Scientist: How does a small protein hold a surface where greasy leucine and valine side chains lie among polar and charged ones? That is the problem this Fur family transcriptional regulator poses.

The target: MTQVVRRLTKYTNDVLVILKNKHHATNSDIAQVLRDTYSDVSDTTVHRVTQRLHGDGLIGLAPPTKRGCLRYDACVDPHDHFLCDNCDNLRDIIIAEEVKKQIACEMDDCYFDGPLVIMGMCKKCQKRRK

The starting 90-residue minibinder: HSFETNVSGLSPRSARRFEEAEALLARGRRPTEAEARRVRRLAARLVRRGDYPAGIFLAEALRVAMDPDLAIRVERRGDWVTVFVRPRPQ

Co-folded model of the target and the binder:
């Protein structure tokens, strides 16, 4: 127990830095970068660190990849995302409150108070299909 | 069992956030759910600003403070803040 806690603390700062730089990342994304410093770190160790950070409220969840892999979010506050469903590119977006009110007017008796995910095709993917 | 962090490098804003969380943890009783949510949010704000040791310390202190079998005592000596962990009296 004590040794496991100390090993998780060892990687925790580096994982937070990696996630901050990427904004959104899977455990595999984080592990790839972390291995530049700690070549022997296991996937199980990375999973434990990210689970603990999420359980502690220090990182959030982002929309998953199209294959359903968990993605962590550097920001814990709810916010909106654009997702390219061709390349899985995910980015934070800001939708003005007036626009959200207009969307809500198109909802019958439904109400939304959760974050929005706008799915589409990013500029890079659009150029490839010209 | 104890753990500690140094707070000397925190900006004034980060120090105020840390001190608010510290005060909530130092009351000598288990935090309420509302207090726990506030400490968790303050810790997350510290992490977002890159104050990782301070944010991780508060999250760990809260995890222990919310454990039904454990009690904590928070002690500040200069720029060092220490959490002491003990079994909760039955």
């Amino acid at each position: 127990m004590t040794q496991v806690v100390r090993r998780l603390t060892k990687y925790t700062n580096d994982v937070l830095v990696i996630l901050k730089n990427k904004h959104h990342a899977t455990n595999s994304d984080i592990a790839q970068v972390l291995r530049d410093t700690y070549s022997d770190v296991s996937d199980t160790t990375v999973h434990r660190v990210t689970q603990r950070l999420h359980g502690d409220g220090l990182i959030g969840l982002a929309p998953p990849t199209k294959r359903g892999c968990l993605r962590y979010d550097a920001c814990v506050d709810p916010h909106d995302h654009f997702l390219c469903d061709n390349c899985d590119n995910l980015r934070d977006i800001i939708i003005a409150e007036e626009v959200k009110k207009q969307i809500a007017c198109e909802m019958d008796d439904c109400y939304f108070d959760g974050p929005l995910v706008i799915m589409g095709m990013c500029k890079k993917c659009q150029k490839r299909r010209k | 069992h104890s753990f500690e962090t140094n707070v000397s490098g925190l900006s004034p804003r980060s120090a105020r956030r840390f001190e608010e969380a510290e005060a909530l943890l130092a009351r000598g009783r288990r935090p309420t759910e509302a207090e726990a949510r506030r400490v968790r949010r303050l810790a997350a704000r510290l992490v977002r600003r890159g104050d990782y040791p301070a944010g991780i310390f508060l999250a760990e202190a809260l995890r222990v403070a919310m454990d039904p079998d454990l009690a904590i005592r928070v002690e500040r000596r200069g720029d060092w803040v220490t959490v002491f962990v003990r079994p909760r009296p039955q």

Colleague: All structures here, and all verdicts on binding, come from computation rather than measurement. The binder's second and third helices face a mostly helical site, covering target Leu16 and Leu58 and pairing charges with target Arg52, Asp56 and Asp77.

Scientist: Does R41Y+V47I+A59Y in the binder weaken binding?

Colleague: Yes, sharply, by prediction. Binder Val47 starts against target Leu16 and Leu58, and binder Ala59 against target Asp56 and Leu58, while binder Arg41 has no steady contact. The variant has no reliable pose. Larger side chains may crowd the site, but no single change can be blamed.

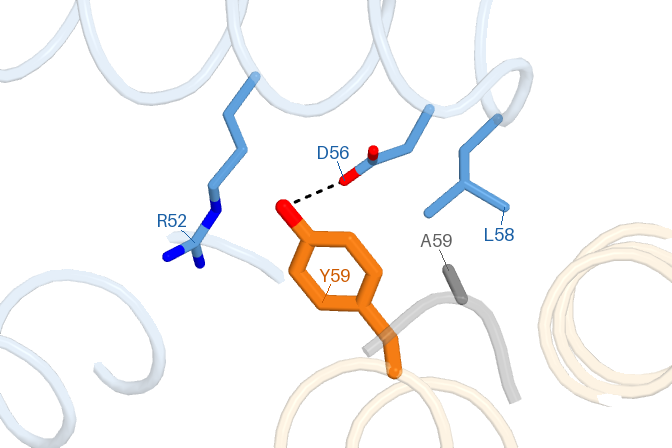
A59Y beside target Arg52, Asp56 and Leu58, with the old side chain gray, the new one orange and target residues blue. Here and below, any dashes link polar atoms that lie close in one sampled model; the description keeps to bonds found in a majority of the models.

Scientist: Could R17L+A23R+R27L+F84H cost the binder some grip?

Colleague: No, the predicted grip stays about the same. These positions, in the binder's first helix, a loop and a strand, make no lasting target contact before or after. The starting design remains the running best.

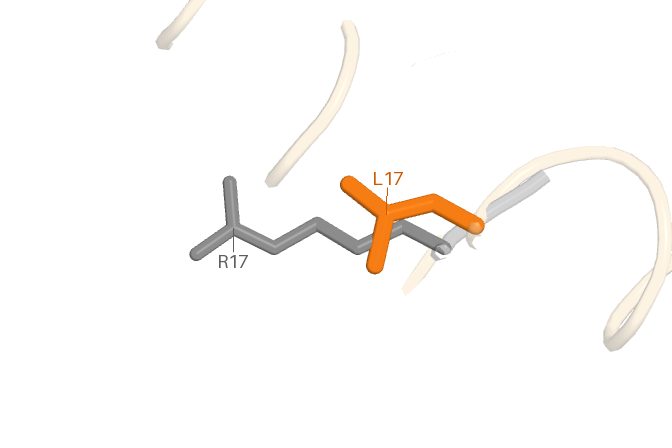
R17L, with no target residue close enough to draw.

Scientist: True or false: with Y52S, the binder no longer binds as well as the running best.

Colleague: True, it is predicted to bind far less well. Binder Tyr52, in the third helix, rests on target Leu16 and Val17. Serine is probably too small and polar to cover them, and no convincing complex emerges.

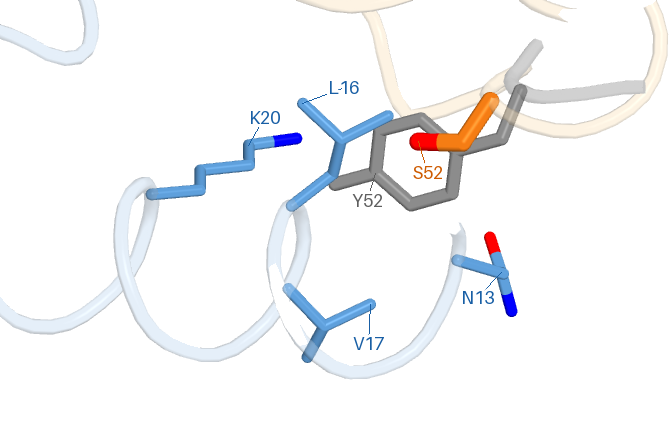
Y52S near target Asn13, Leu16, Val17 and Lys20.

Scientist: Predict the effect of Y52L on complex formation.

Colleague: It is predicted to be strongly disfavored, with the binder's placement uncertain. Leucine is greasy but lacks tyrosine's flat ring, so covering target Leu16 and Val17 seems to depend on shape too.

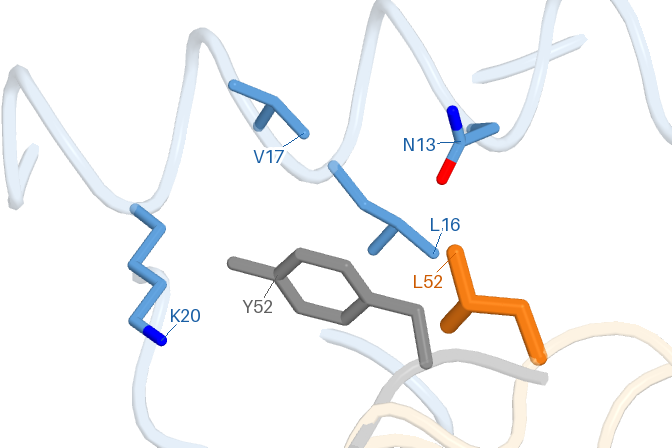
Y52L near target Asn13, Leu16, Val17 and Lys20.

Scientist: Does A43M+Y52W+G55F+I56V strengthen the binder's hold?

Colleague: No, computed binding is much weaker, without a trustworthy pose. Binder Ala43 and Gly55, which only graze target Leu58, gain bulk, and the ring at 52 grows. Binder Ile56, lying on target Thr12 and Leu16, loses a carbon. Any of these could spoil the fit.

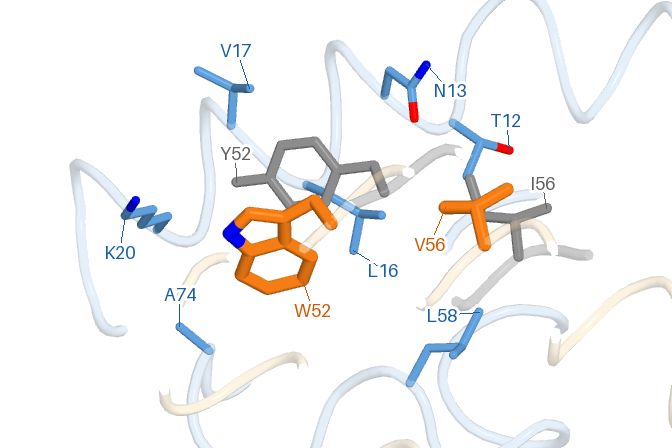
Y52W and I56V amid target Thr12, Asn13, Leu16, Val17, Lys20 and Leu58.

Scientist: Does R40Y weaken binding?

Colleague: Yes, the prediction falls steeply. Binder Arg40, in the second helix, lies against target Asp56 and Gly57, whereas tyrosine yields no dependable arrangement. A flexible, positive side chain may suit this acidic edge better than a stiff ring.

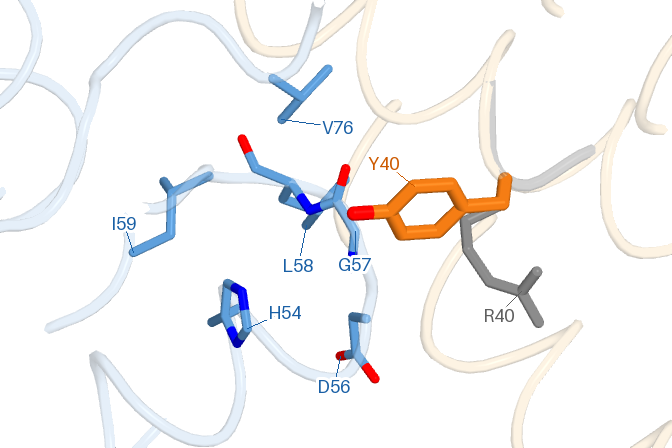
R40Y, overlaid on the earlier pose, near target His54, Asp56, Gly57 and Leu58.

Scientist: Could D67S loosen the grip?

Colleague: No, the modelled grip is essentially unchanged. Neither aspartate nor serine in this binder loop steadily touches the target, and the change is not kept.

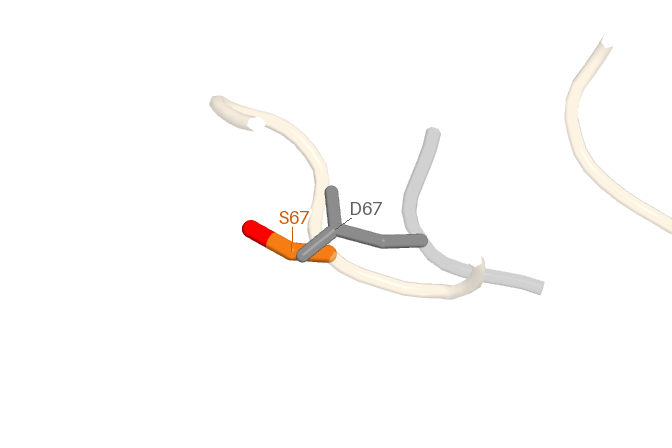
D67S, with no target residue within drawing range.

Scientist: True or false: R41A+V47F+P53L+E60P binds less well than the running best.

Colleague: True, and by a wide predicted margin, with no clear docking position. Phenylalanine may be too large where binder Val47 meets the target leucines. Binder Pro53 only brushes target Asn13, but replacing binder Glu60 removes a salt bridge to target Arg52, and proline there could distort the helix.

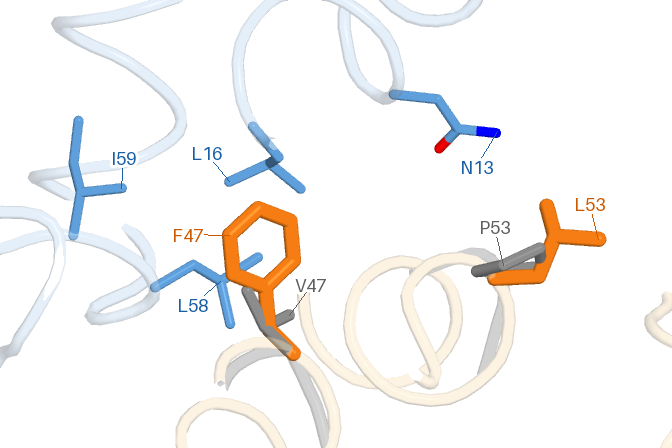
V47F and P53L, overlaid on the earlier pose, near target Asn13, Leu16, Leu58 and Ile59.

Scientist: What is the forecast for complex formation with A43V+R49K+P53S?

Colleague: It is heavily disfavored in the prediction, and no firm pose remains. The original residues only skim target Leu58, Lys20 and Asn13, respectively, so their contacts do not explain the drop.

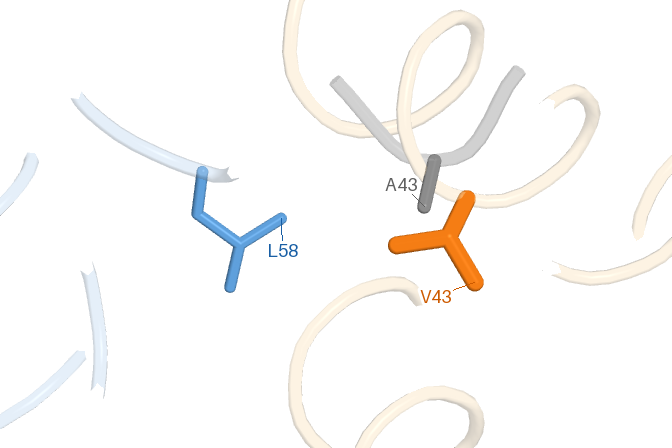
A43V beside target Leu58.

Scientist: Does R48Y+Y52D+E60Q+R63Y strengthen the hold?

Colleague: No, binding is expected to be far weaker, and the complex is unresolved. Binder Arg48, Glu60 and Arg63 form salt bridges with target Asp77, Arg52 and Asp56, respectively. The variant neutralizes all three and puts a charge where the ring covers target Leu16 and Val17, so several causes are plausible.

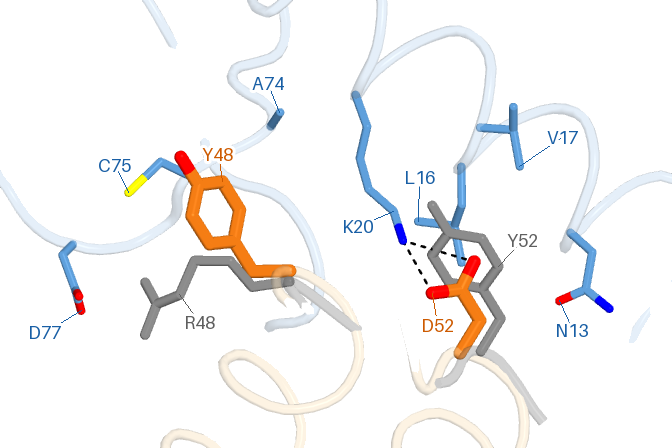
Y52D and R48Y near target Leu16, Val17, Lys20 and Asp77.

Scientist: Does Y52F weaken binding?

Colleague: No, it strengthens predicted binding. Binder Phe52 keeps the contacts with target Leu16 and Val17 and adds target Asn13. The site apparently suits a six-membered ring, which may settle better without a hydroxyl to accommodate. This becomes the running best.

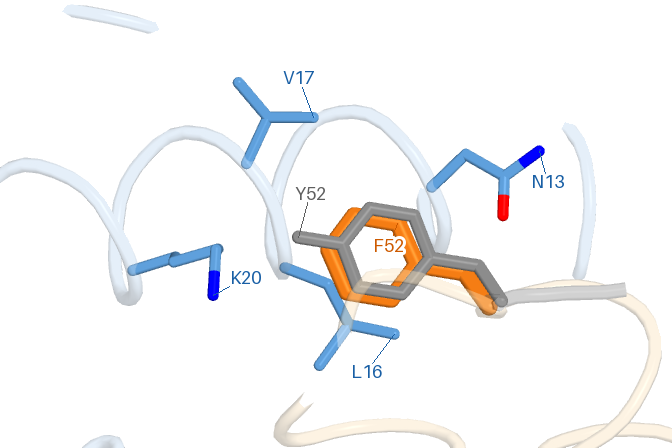
Y52F near target Asn13, Leu16, Val17 and Lys20.

Scientist: Could I56Y cost this design some grip?

Colleague: Yes, much of its predicted grip. Binder Ile56 sits against target Thr12 and Leu16, and tyrosine leaves no credible pose. The space probably fits a compact hydrophobic side chain better than a long aromatic one.

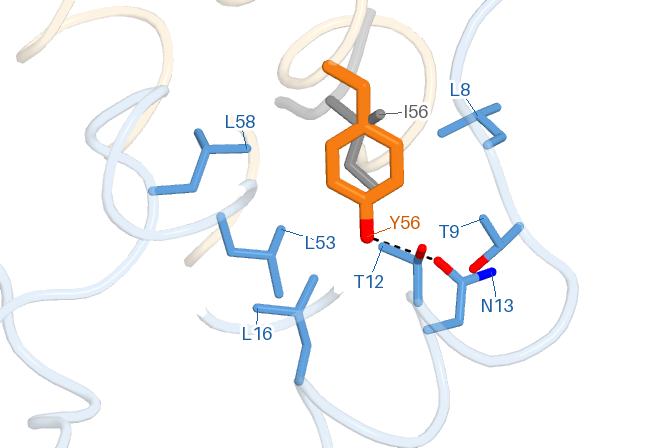
I56Y among target Leu8, Thr9, Thr12, Asn13, Leu16 and Leu58.

Scientist: True or false: H1F+A43V+G50S+I56E falls short of the running best.

Colleague: True, far short in computed binding, and its position is undetermined. Binder His1 touches target Met1, while binder Ala43 and Gly50 lightly meet target Leu58 and Lys20. Glutamate at 56 would bring a charge against target Leu16, a likely penalty, though not an isolated one.

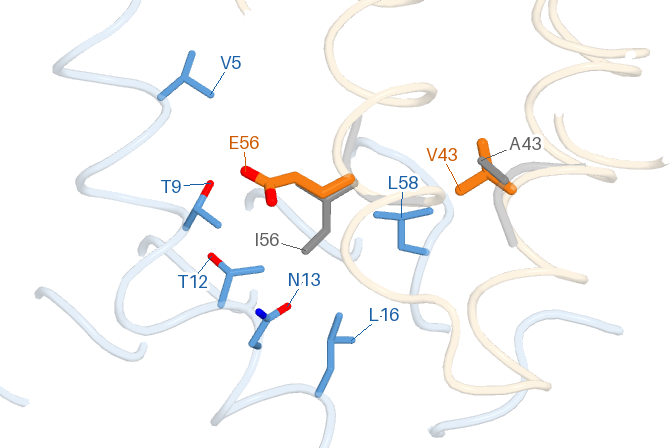
I56E and A43V, overlaid on the earlier pose, near target Thr12, Asn13, Leu16 and Leu58.

Scientist: Predict how R40Y+A59L+E60W affects complex formation.

Colleague: It is predicted to be much less favorable, with no settled pose. R40Y is already costly alone, although binder Arg40 now only grazes the target. Leucine may also crowd target Asp56 and Leu58, and tryptophan cannot keep the salt bridge to target Arg52.

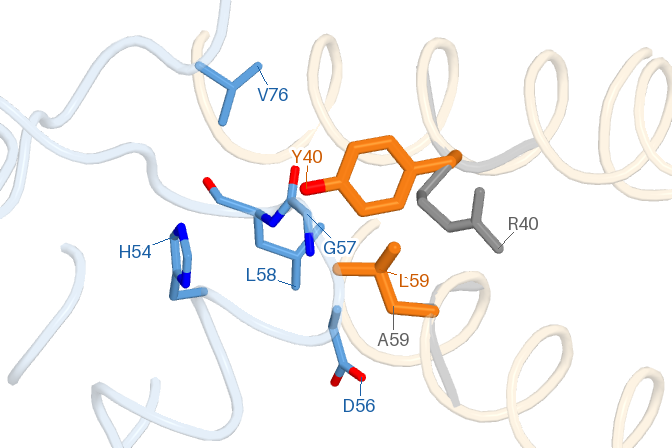
R40Y and A59L, overlaid on the earlier pose, near target Asp56, Gly57 and Leu58.

Scientist: Does R48K+P53Q+E60D strengthen the hold?

Colleague: Yes, modelled binding improves. Binder Lys48 keeps the salt bridge to target Asp77 but loses a backbone hydrogen bond to target Lys20. Binder Gln53 hydrogen-bonds to target Asn13, which proline only brushes. Binder Asp60 loses contact with target Val5 but still pairs with target Arg52, and remains near the like-charged target Asp56. Binder His1 also gains target Thr2. The new hydrogen bond may help, but credit is shared, and all three changes enter the running best.

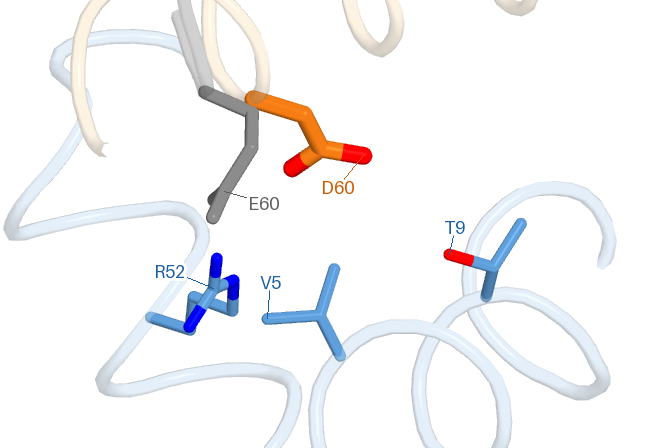
E60D near target Val5, Thr9 and Arg52.

Scientist: Does S2D+A43I+G55S weaken binding?

Colleague: Yes, greatly, according to the prediction. Binder position 2 stays out of contact, and Ile43 and Ser55 only skim target Leu58, with Ile43 also brushing target Gly57. Yet the binder shifts. Its Ala44 gains target Val76, but its Lys48 loses target Asp77, its Val47 loses target Leu16, and its His1 loses target Thr2. Added bulk may be nudging the helices out of place.

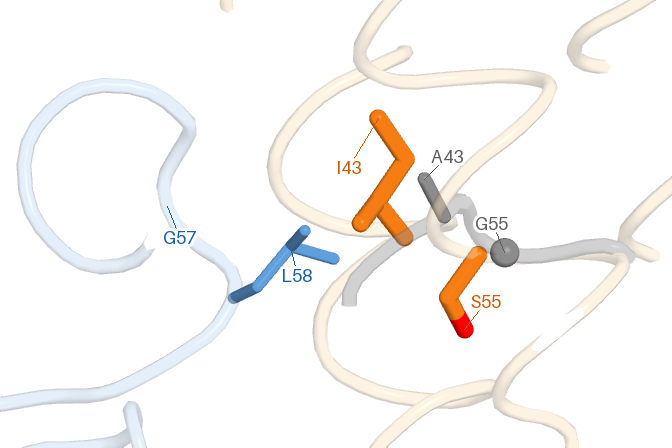
A43I and G55S beside target Gly57 and Leu58.

Scientist: Could G55A+D60N+D67S+A71G cost the binder some grip?

Colleague: No, the predicted grip tightens. Binder Asn60 replaces the salt bridge to target Arg52 with a hydrogen bond, plausibly easing repulsion from target Asp56. Binder Ala55 still grazes target Leu58, Ser67 gives up a faint contact with target Met1, and position 71 stays clear. Binder Ile56 gains target Asn13, while binder Val47 and His1 lose target Leu16 and Thr2. The gain cannot be assigned to one change, and all four are kept.

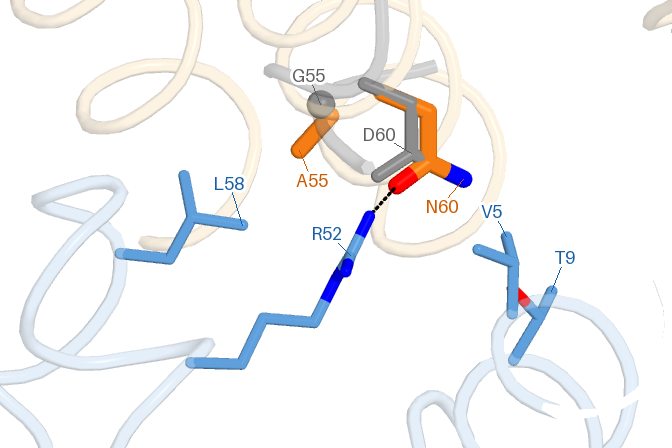
D60N and G55A near target Val5, Thr9, Arg52 and Leu58.

Scientist: Which design is best overall?

Colleague: This one, carrying R48K+Y52F+P53Q+G55A+E60N+D67S+A71G. It has a confidently modelled interface and is predicted to bind far better than the start.

Its sequence: HSFETNVSGLSPRSARRFEEAEALLARGRRPTEAEARRVRRLAARLVKRGDFQAAIFLANALRVAMSPDLGIRVERRGDWVTVFVRPRPQ

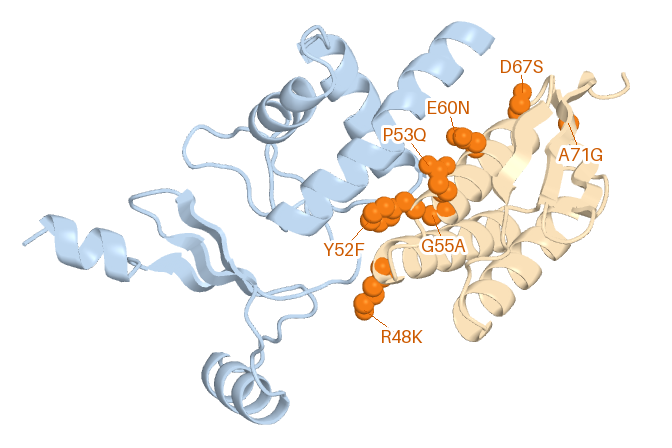
The final complex, with the target pale blue, the binder pale orange and side chains that differ from the start as orange spheres.

Scientist: So what does this target want from a binder?

Colleague: The predictions favor a closely fitted hydrophobic center: binder Phe52 over target Asn13, Leu16, Val17 and Lys20, binder Ile56 on target Thr12, Asn13 and Leu16, and binder Val47 on target Leu58.

Around it they favor matched polar partners. Binder Arg45 and Lys48 pair with target Asp77, and Lys48 has its backbone hydrogen bond to target Lys20 again. Binder Arg63 pairs with target Asp56 despite lying near target Arg52. The amides of binder Gln53 and Asn60 hydrogen-bond to target Asn13 and Arg52.

They argue against serine or leucine at binder position 52 and tyrosine at 40 or 56. More tentatively, since the evidence comes from combined changes, keep binder positions 43, 55 and 59 as small as alanine, avoid enlarging Val47, and keep charges out of the hydrophobic center.